# Mutation notes: a two-helix minibinder on a WXG100 target

Trp43 stood out on this target surface: a broad aromatic side chain in a loop, at the edge of a site otherwise built from helices. Beside it ran a largely greasy groove lined by Val28, Phe29, Val32, Leu39, Phe55 and Phe62, with Glu31 and Lys35 adding opposite charges. The target was a WXG100 family type VII secretion protein from Bacillota, one of a family of small helical proteins exported by bacteria.

Target sequence: MAYVQISADDVLNYANRLKTSENQIQTVFQEVDAKMNYLNGIWTSPASASLISQFQSLRPVFHSYLQAIETYVQFLQQTAASYQENEQQLASRIQ

The binder was an 80-residue minibinder whose first two helices, joined by a short loop, concern us here.

Starting binder sequence: SLIKIIKEDFVELAKELMKRGEEELAEKVLKPMGELAYYFYKEAKKRGDEEEIKEAEEFIKEYRKLMREFEEERRRRRRQ

Predicted structure:
């Protein structure tokens, strides 16, 4: 298996892809949630109310999930900054 | 239509979660997705709206496809 060296740019590229994914999930969930709220305003049967309530209980679950991704994105960004800083210190010592 | 738009958003959400291996969260989305798809079908049949019936049938079809993919992936992980 070939040896692969991880760079600060590689970490930042991964962090950017995660952030894009986080934003996409947040947007799609918000659209679904908005439509469920609309249905709740026009559907009054007990069956529809239960289904909509069941979906709405996912809001805190999605909030926690998105917060975890955001925390991990920030960790990756800080990790890349540390790699870049360490590389700069090594380069200045070699001079 | 509303049925088609809701289907597309649910499908996108479920697919993104499944792609990331978020099994528990994907399941929590798929359950209400399926119940909603069958509910739309029942309501469309009551109204006799042929366009809504077709759209609800497509929603059920997409839900069933995603559910099959979800169950297959879950079985593979449990065998490993």
């Amino acid at each position: 298996m070939a040896y692969v060296q991880i760079s600060a740019d590689d970490v930042l590229n991964y962090a950017n892809r995660l952030k894009t994914s986080e934003n996409q999930i947040q947007t799609v969930f918000q659209e679904v949630d908005a439509k469920m709220n609309y249905l709740n305003g026009i559907w009054t049967s007990p069956a529809s109310a239960s289904l909509i309530s069941q979906f709405q209980s996912l809001r805190p679950v999605f909030h926690s999930y998105l917060q975890a991704i955001e925390t991990y994105v920030q960790f990756l960004q800080q990790t890349a900054a540390s790699y870049q800083e360490n590389e700069q210190q090594l380069a200045s010592r070699i001079q | 239509s509303l049925i088609k738009i809701i289907k597309e958003d649910f499908v996108e959400l479920a697919k993104e979660l499944m792609k990331r291996g978020e099994e528990e969260l994907a399941e929590k989305v798929l359950k209400p997705m399926g119940e909603l798809a069958y509910y739309f079908y029942k309501e469309a049949k009551k109204r006799g709206d042929e366009e809504e019936i077709k759209e609800a049938e497509e929603f059920i079809k997409e839900y069933r496809k995603l559910m099959r993919e979800f169950e297959e992936e879950r079985r593979r992980r449990r065998r490993q």

All structures and binding outcomes below were computed by a model, not measured at the bench. The starting design had no reliably modelled placement on the target, so its contacts could not be read. Each mutant was built on the running best, which changed only when a mutant beat it.

## Asp9→Ala, Glu12→Asp, Glu16→Asp

These three mutations fell along the binder's first helix. One removed an acidic side chain; the other two shortened one. What the old residues touched was unknown. The mutant was computed to be unfavorable, and the starting design stayed the running best. With no dependable pose afterwards either, the contacts could not say which mutation mattered.

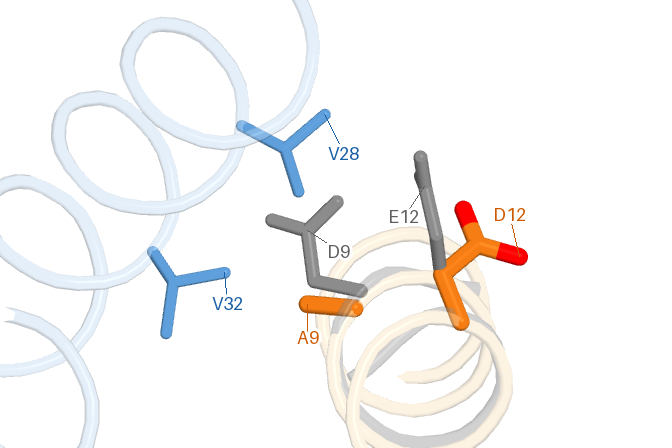
Close-up of Asp9→Ala and Glu12→Asp near target Val28 and Val32, with the old side chains in gray, the new ones in orange and the target's residues in blue. Dashes in these pictures mark polar contacts in a single prediction; the discussion ignores those that don't recur across predictions.

## Leu36→Met

Leu36 sat in the binder's second helix, its contacts unresolved. Methionine kept the position greasy but made it more flexible. Predicted affinity was essentially unchanged, and the running best was kept. The two side chains are similar in size and polarity, which may be why the score hardly moved.

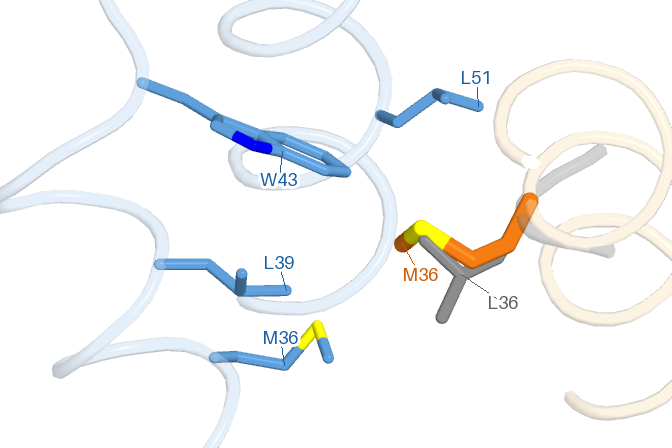
Close-up of Leu36→Met near target Met36, Leu39, Trp43 and Leu51.

## Leu13→Lys, Glu22→Asp, Leu36→Ile

Here a first-helix leucine became a charged lysine, a loop glutamate was shortened, and Leu36 took a branched side chain. No old contacts could be assigned. By the score this mutant was inferior, so none of its mutations was carried forward. Placing a charge where a greasy side chain had been is a plausible cause, but the three changes were not separated.

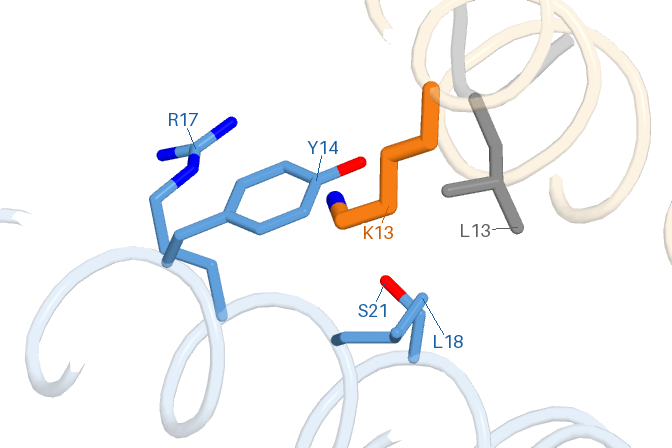
Close-up of Leu13→Lys near target Tyr14, Arg17, Leu18 and Ser21.

## Phe10→Val, Glu35→Phe

The first helix lost an aromatic ring at position 10, while the second gained one at position 35 in place of an acid. Neither old residue had a readable contact. The mutant was predicted to bind more weakly, and the running best stood. Either the lost ring or the lost charge could have contributed; the model gave no trustworthy contacts to decide.

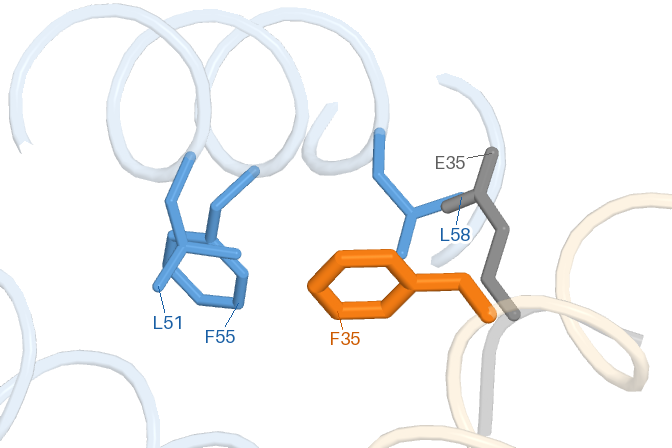
Close-up of Glu35→Phe near target Leu51, Phe55 and Leu58.

## Ile6→Asn

This single mutation put a polar amide in place of a greasy side chain near the start of the first helix. The contacts of Ile6 were still unknown. Predicted affinity was lower, and isoleucine was retained. The new pose was no more reliable, but the result would fit a position that prefers a nonpolar side chain.

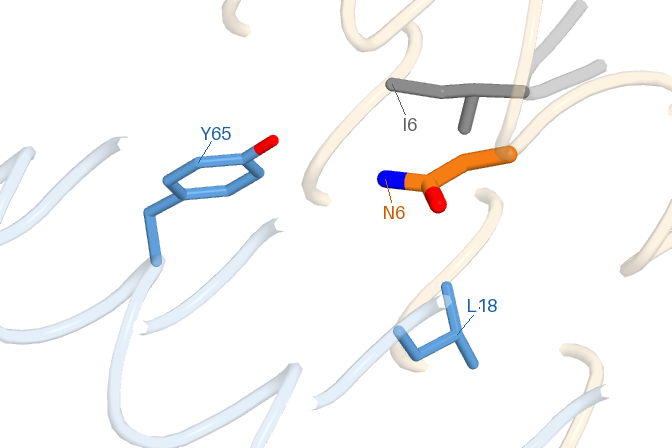
Close-up of Ile6→Asn near target Leu18 and Tyr65.

## Leu13→Ala, Arg20→Lys, Lys28→Tyr

Leu13 was trimmed to alanine, Arg20 at the end of the first helix became another basic residue, and Lys28 in the second helix became aromatic. Their earlier contacts were unresolved. The combination was computed to be unfavorable, leaving the running best in place. Lost greasy bulk at position 13 may have contributed, though the other two mutations could not be excluded.

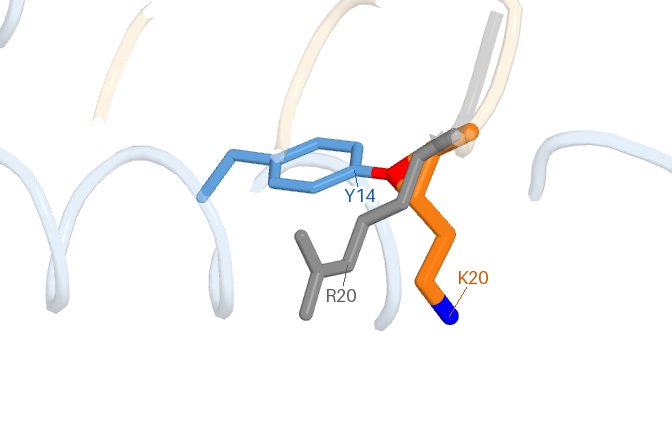
Close-up of Arg20→Lys near target Tyr14.

## Leu2→Phe, Glu22→Leu

Position 2, at the start of the first helix, gained an aromatic ring; position 22, in the loop, exchanged an acid for a greasy side chain. Neither old residue had a dependable contact. The mutant was superior by the score, and by a large margin, so both mutations entered the running best. The model now placed the binder confidently: Phe2 lay against target Lys35, Tyr38 and Leu39, and Leu22 against Tyr65. More nonpolar surface probably helped, but the pair was not separated.

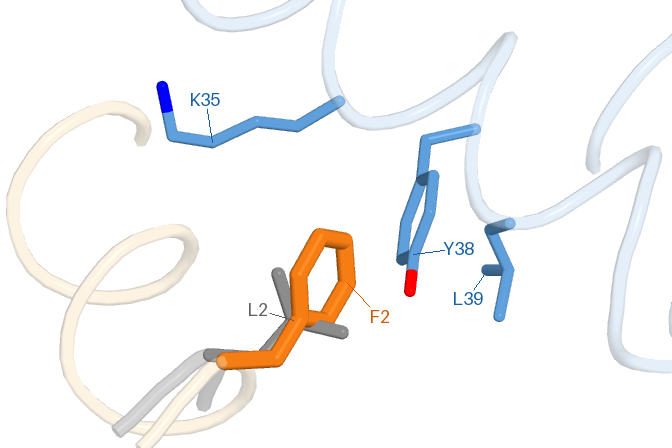
Close-up of Leu2→Phe near target Lys35, Tyr38 and Leu39.

## Leu25→Val

In the new running best, Leu25 of the second helix nestled against target Phe62 and Tyr65. Valine kept it nonpolar but made it smaller. This one mutation was predicted to bind far more weakly, and leucine was kept. The confident placement disappeared, so no new contacts could be read; valine's shorter reach toward the two rings is a likely reason.

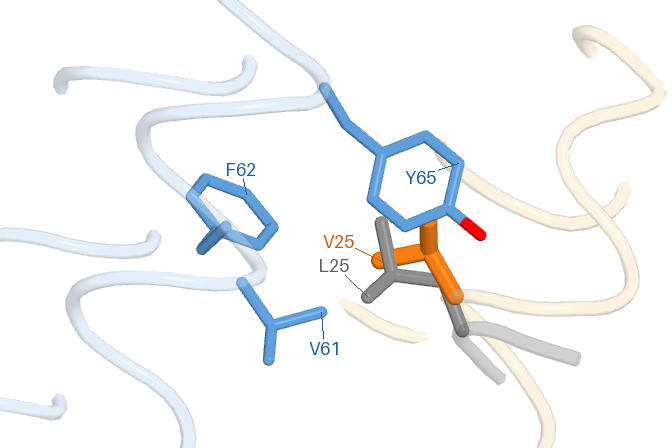
Close-up of Leu25→Val near target Val61, Phe62 and Tyr65.

## Leu17→Phe, Leu22→Glu, Arg47→Lys

Leu17 had rested on target Phe62 and Leu22 on Tyr65, while Arg47, further along the second helix, had no steady partner. The mutations enlarged the first, made the second acidic and kept the third basic. Computed binding was much inferior, and the running best was unchanged. The pose was no longer trustworthy. Crowding at 17 or a charge at 22 might explain it, but the test could not tell them apart.

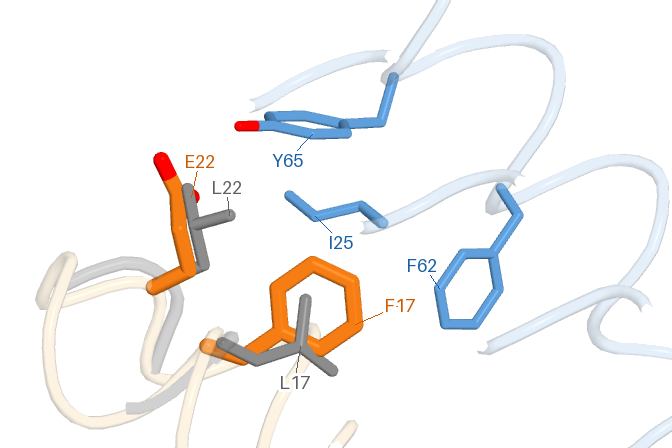
Close-up of Leu17→Phe and Leu22→Glu near target Ile25, Phe62 and Tyr65.

## Phe10→Lys

Phe10 had filled a greasy spot formed by target Val32, Met36 and Phe55. Lysine replaced its ring with a flexible, charged chain. The mutant was computed to be highly unfavorable, and phenylalanine stayed. No reliable contacts remained, plausibly because a charge is poorly suited to those nonpolar neighbors.

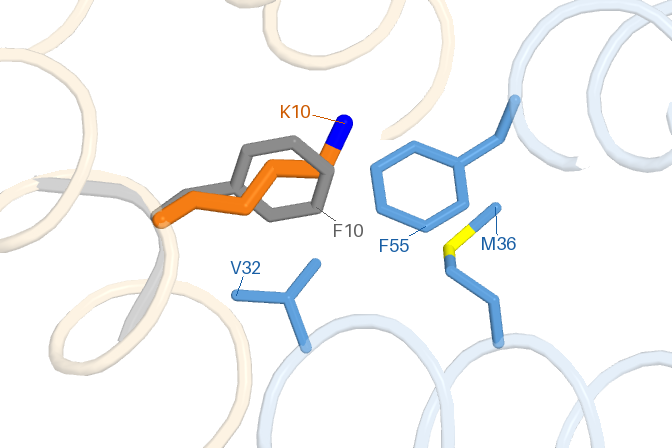
Close-up of Phe10→Lys near target Val32, Met36 and Phe55.

## Phe2→Trp, Glu12→Lys, Leu17→Ile

Phe2 had touched target Lys35, Tyr38 and Leu39; Glu12 had lain along Val28; Leu17 had met Phe62. The mutations brought a larger ring, a reversed charge and a branched side chain. Predicted affinity was far lower, and all three were set aside. With the confident pose gone, the contacts did not identify the cause.

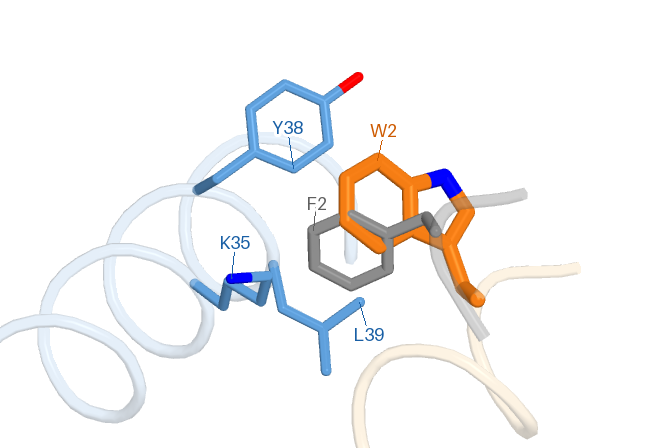
Close-up of Phe2→Trp near target Lys35, Tyr38 and Leu39.

## Leu13→Phe, Leu22→Gly

Leu13 had been surrounded by target Val28, Phe29, Val32 and Phe62, and Leu22 had covered Tyr65. One became a bulkier ring, and the other lost its side chain altogether. By the score the mutant was far inferior, so both leucines remained. The placement became unreliable. A ring may have been too large for position 13, though the loss at 22 was a second possible cause.

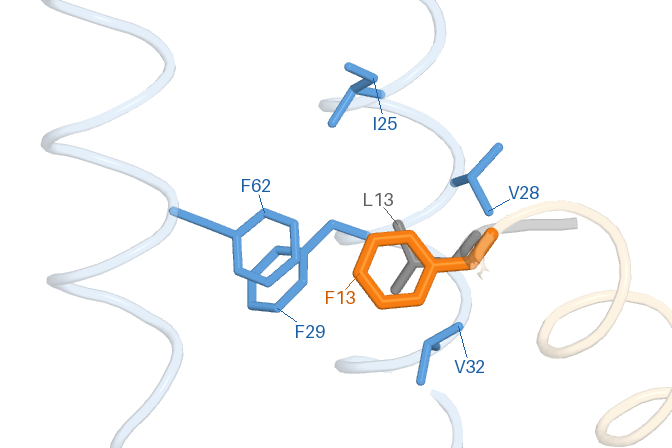
Close-up of Leu13→Phe near target Ile25, Val28, Phe29, Val32 and Phe62.

## Asp9→Leu, Arg20→Gln, Tyr39→Gln

Asp9 had formed a salt bridge with target Lys35, despite the like charge of Glu31 nearby. Arg20 had hydrogen-bonded to Ser21 and Gln24 and leaned on Ile25, while Tyr39 of the second helix had stacked near Trp43. The mutant was predicted to bind much more weakly, and the running best held. No dependable contacts survived. Removing two charges may have cost attractive interactions, but the mutations were tested only together.

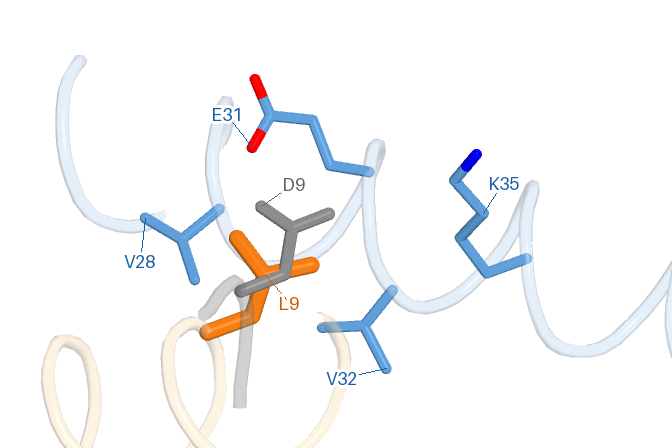
Close-up of Asp9→Leu near target Val28, Glu31, Val32 and Lys35.

## Glu12→Lys

This mutation, seen earlier in a triple mutant, was now tested alone. Glu12 had lain against target Val28, on the side of the helix near Glu31. Lysine was computed to be favorable and became part of the running best. Lys12 kept the Val28 contact, and elsewhere binder Pro32 gained one with Phe55. Exchanging a negative charge for a positive one near acidic Glu31 likely helped. The earlier triple mutant's poor result therefore probably came from its other changes.

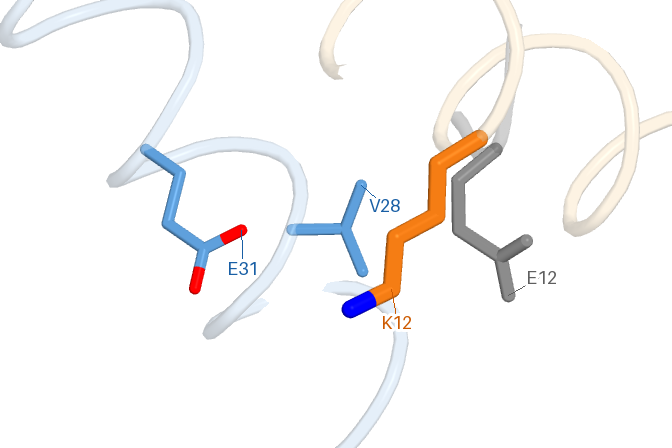
Close-up of Glu12→Lys near target Val28 and Glu31.

## Leu13→Asp, Leu17→Met, Phe40→Tyr

Leu13 still sat among Val28, Phe29, Val32 and Phe62; Leu17 touched Ile25 and Phe62; Phe40 of the second helix touched Leu39 and Trp43. The mutations added an acid, a more flexible chain and a hydroxyl group. Computed binding was far worse, and nothing was carried forward. The confident pose was lost. A charge within the greasy cluster around position 13 is the simplest suspect, not an isolated one.

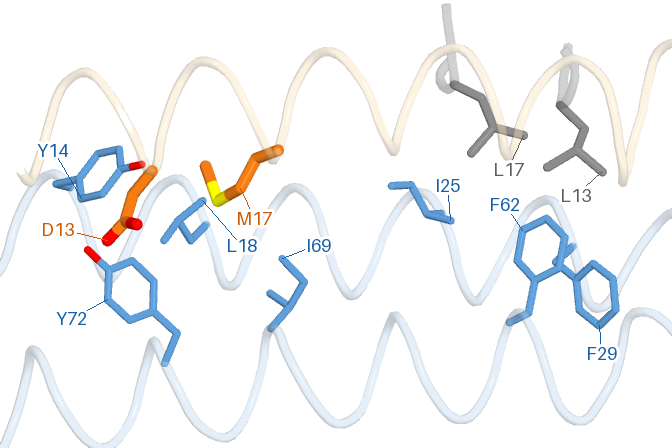
Close-up of Leu13→Asp and Leu17→Met near target Tyr14, Leu18, Ile25, Phe29, Phe62, Ile69 and Tyr72.

## Asp9→Phe, Lys31→Val

Asp9 again paired with target Lys35 near Glu31, while Lys31 in the second helix made only a marginal contact with Gln54. Both charged residues became nonpolar. The mutant was heavily inferior by the score, and the running best remained. Its placement could not be trusted. Losing the salt bridge to Lys35 offers a likely explanation, with some doubt left by the second mutation.

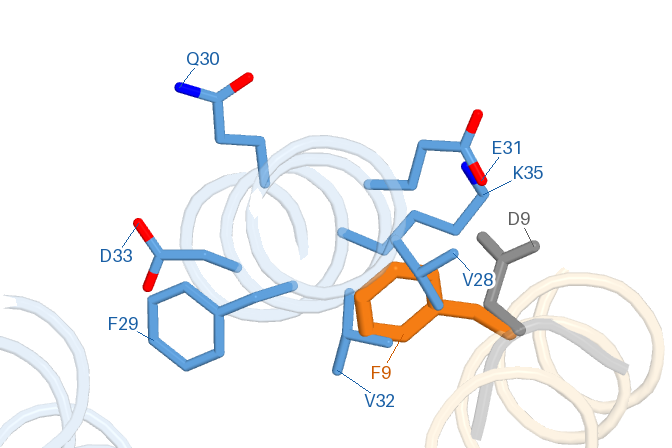
Close-up of Asp9→Phe near target Val28, Phe29, Gln30, Glu31, Val32, Asp33 and Lys35.

## Phe10→Trp, Glu16→Leu, Tyr39→Gln

Phe10 occupied the spot between Val32, Met36 and Phe55. Glu16 only grazed Gln24 and Val28. Tyr39 contacted Trp43, Ala47 and Ser48 and hydrogen-bonded to Ser45. This triple mutant was predicted to bind more tightly, and all three mutations joined the running best. Trp10 kept the same three neighbors, Leu16 settled on Gln24, Ile25 and Val28, and Gln39 kept only Trp43. Binder Glu24 gained a hydrogen bond to Tyr65, whereas Arg20, Leu22 and Lys28 each lost a packing contact. Added greasy surface at 16 may have helped, but the gain belonged to the set.

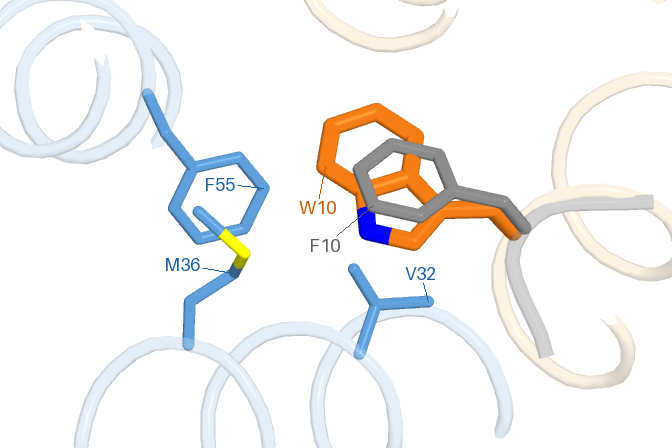
Close-up of Phe10→Trp near target Val32, Met36 and Phe55.

## Asp9→Tyr

Asp9 touched Val32 and Lys35 and held its salt bridge to Lys35, with Glu31 still close. Tyrosine, tested alone, offered an aromatic ring instead of the charge. It was computed to be strongly unfavorable, and aspartate stayed. Tyr9 did contact Glu31, Val32 and Lys35, while Phe2 shifted from Lys35 and Tyr38 toward Ile42 and Trp43, and Ile6 moved from Lys35 to Leu39. The lost charge pairing with Lys35 probably outweighed the added ring contacts.

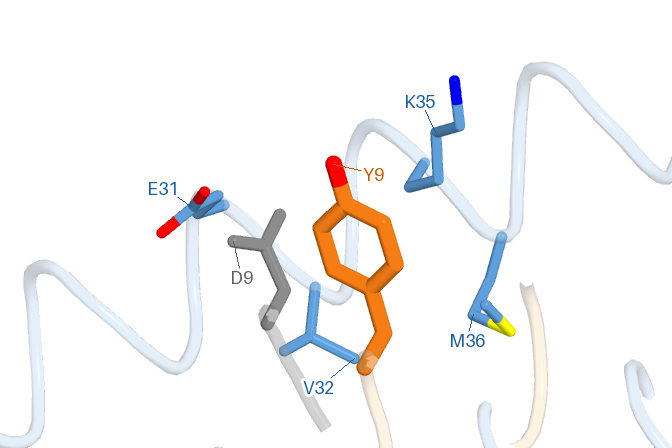
Close-up of Asp9→Tyr near target Glu31, Val32, Lys35 and Met36.

## The overall best

The best design was the one carrying Phe2, Trp10, Lys12, Leu16, Leu22 and Gln39. It was computed to be far superior to the starting design, with a confident predicted interface in which Lys12 also formed a salt bridge with target Glu31.

Final binder sequence: SFIKIIKEDWVKLAKLLMKRGLEELAEKVLKPMGELAYQFYKEAKKRGDEEEIKEAEEFIKEYRKLMREFEEERRRRRRQ

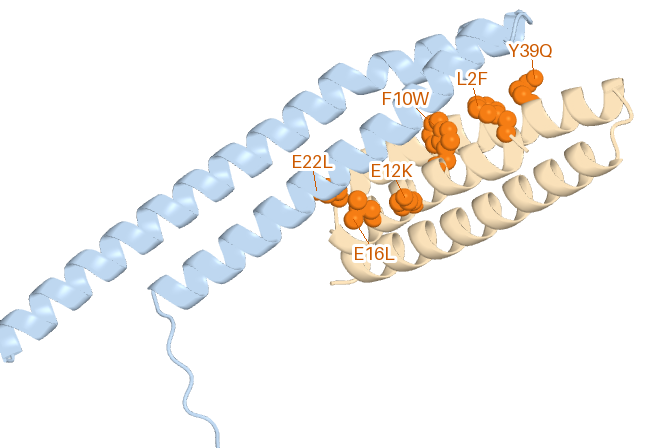
The whole final complex, with the target in pale blue, the binder in pale orange and the side chains that differ from the start as orange spheres.

## What this target wants from a binder

The predictions favor a first helix with a greasy face. Leucine at 13 suits the cluster of Val28, Phe29, Val32 and Phe62: alanine, lysine, phenylalanine and aspartate all appeared in inferior mutants, though never alone. Leucine at 17 has similar, equally shared support. Position 10 favors a large aromatic; lysine alone was strongly unfavorable, while tryptophan arrived within a successful set. Phenylalanine at 2 and leucine at 16 also came in with successful groups, and isoleucine at 6 was preferred to asparagine.

Charge placement matters just as much. The predictions favor an acid at 9 facing Lys35, since tyrosine failed there alone and every other replacement fell in an inferior mutant. They favor a base at 12 facing Glu31.

On the second helix, leucine at 25 appears sensitive even to slight trimming, whereas 36 tolerated methionine. Glutamine at 39 was accepted in one set and present in a failed one, so its own effect is unclear. Leucine at 22 entered with a large gain, yet its contact with Tyr65 was absent from the final model, leaving its role uncertain.

What the predictions advise against is charge within the greasy groove, loss of the acid at 9, and trimming at 25. Whether any of these designs truly binds remains unknown.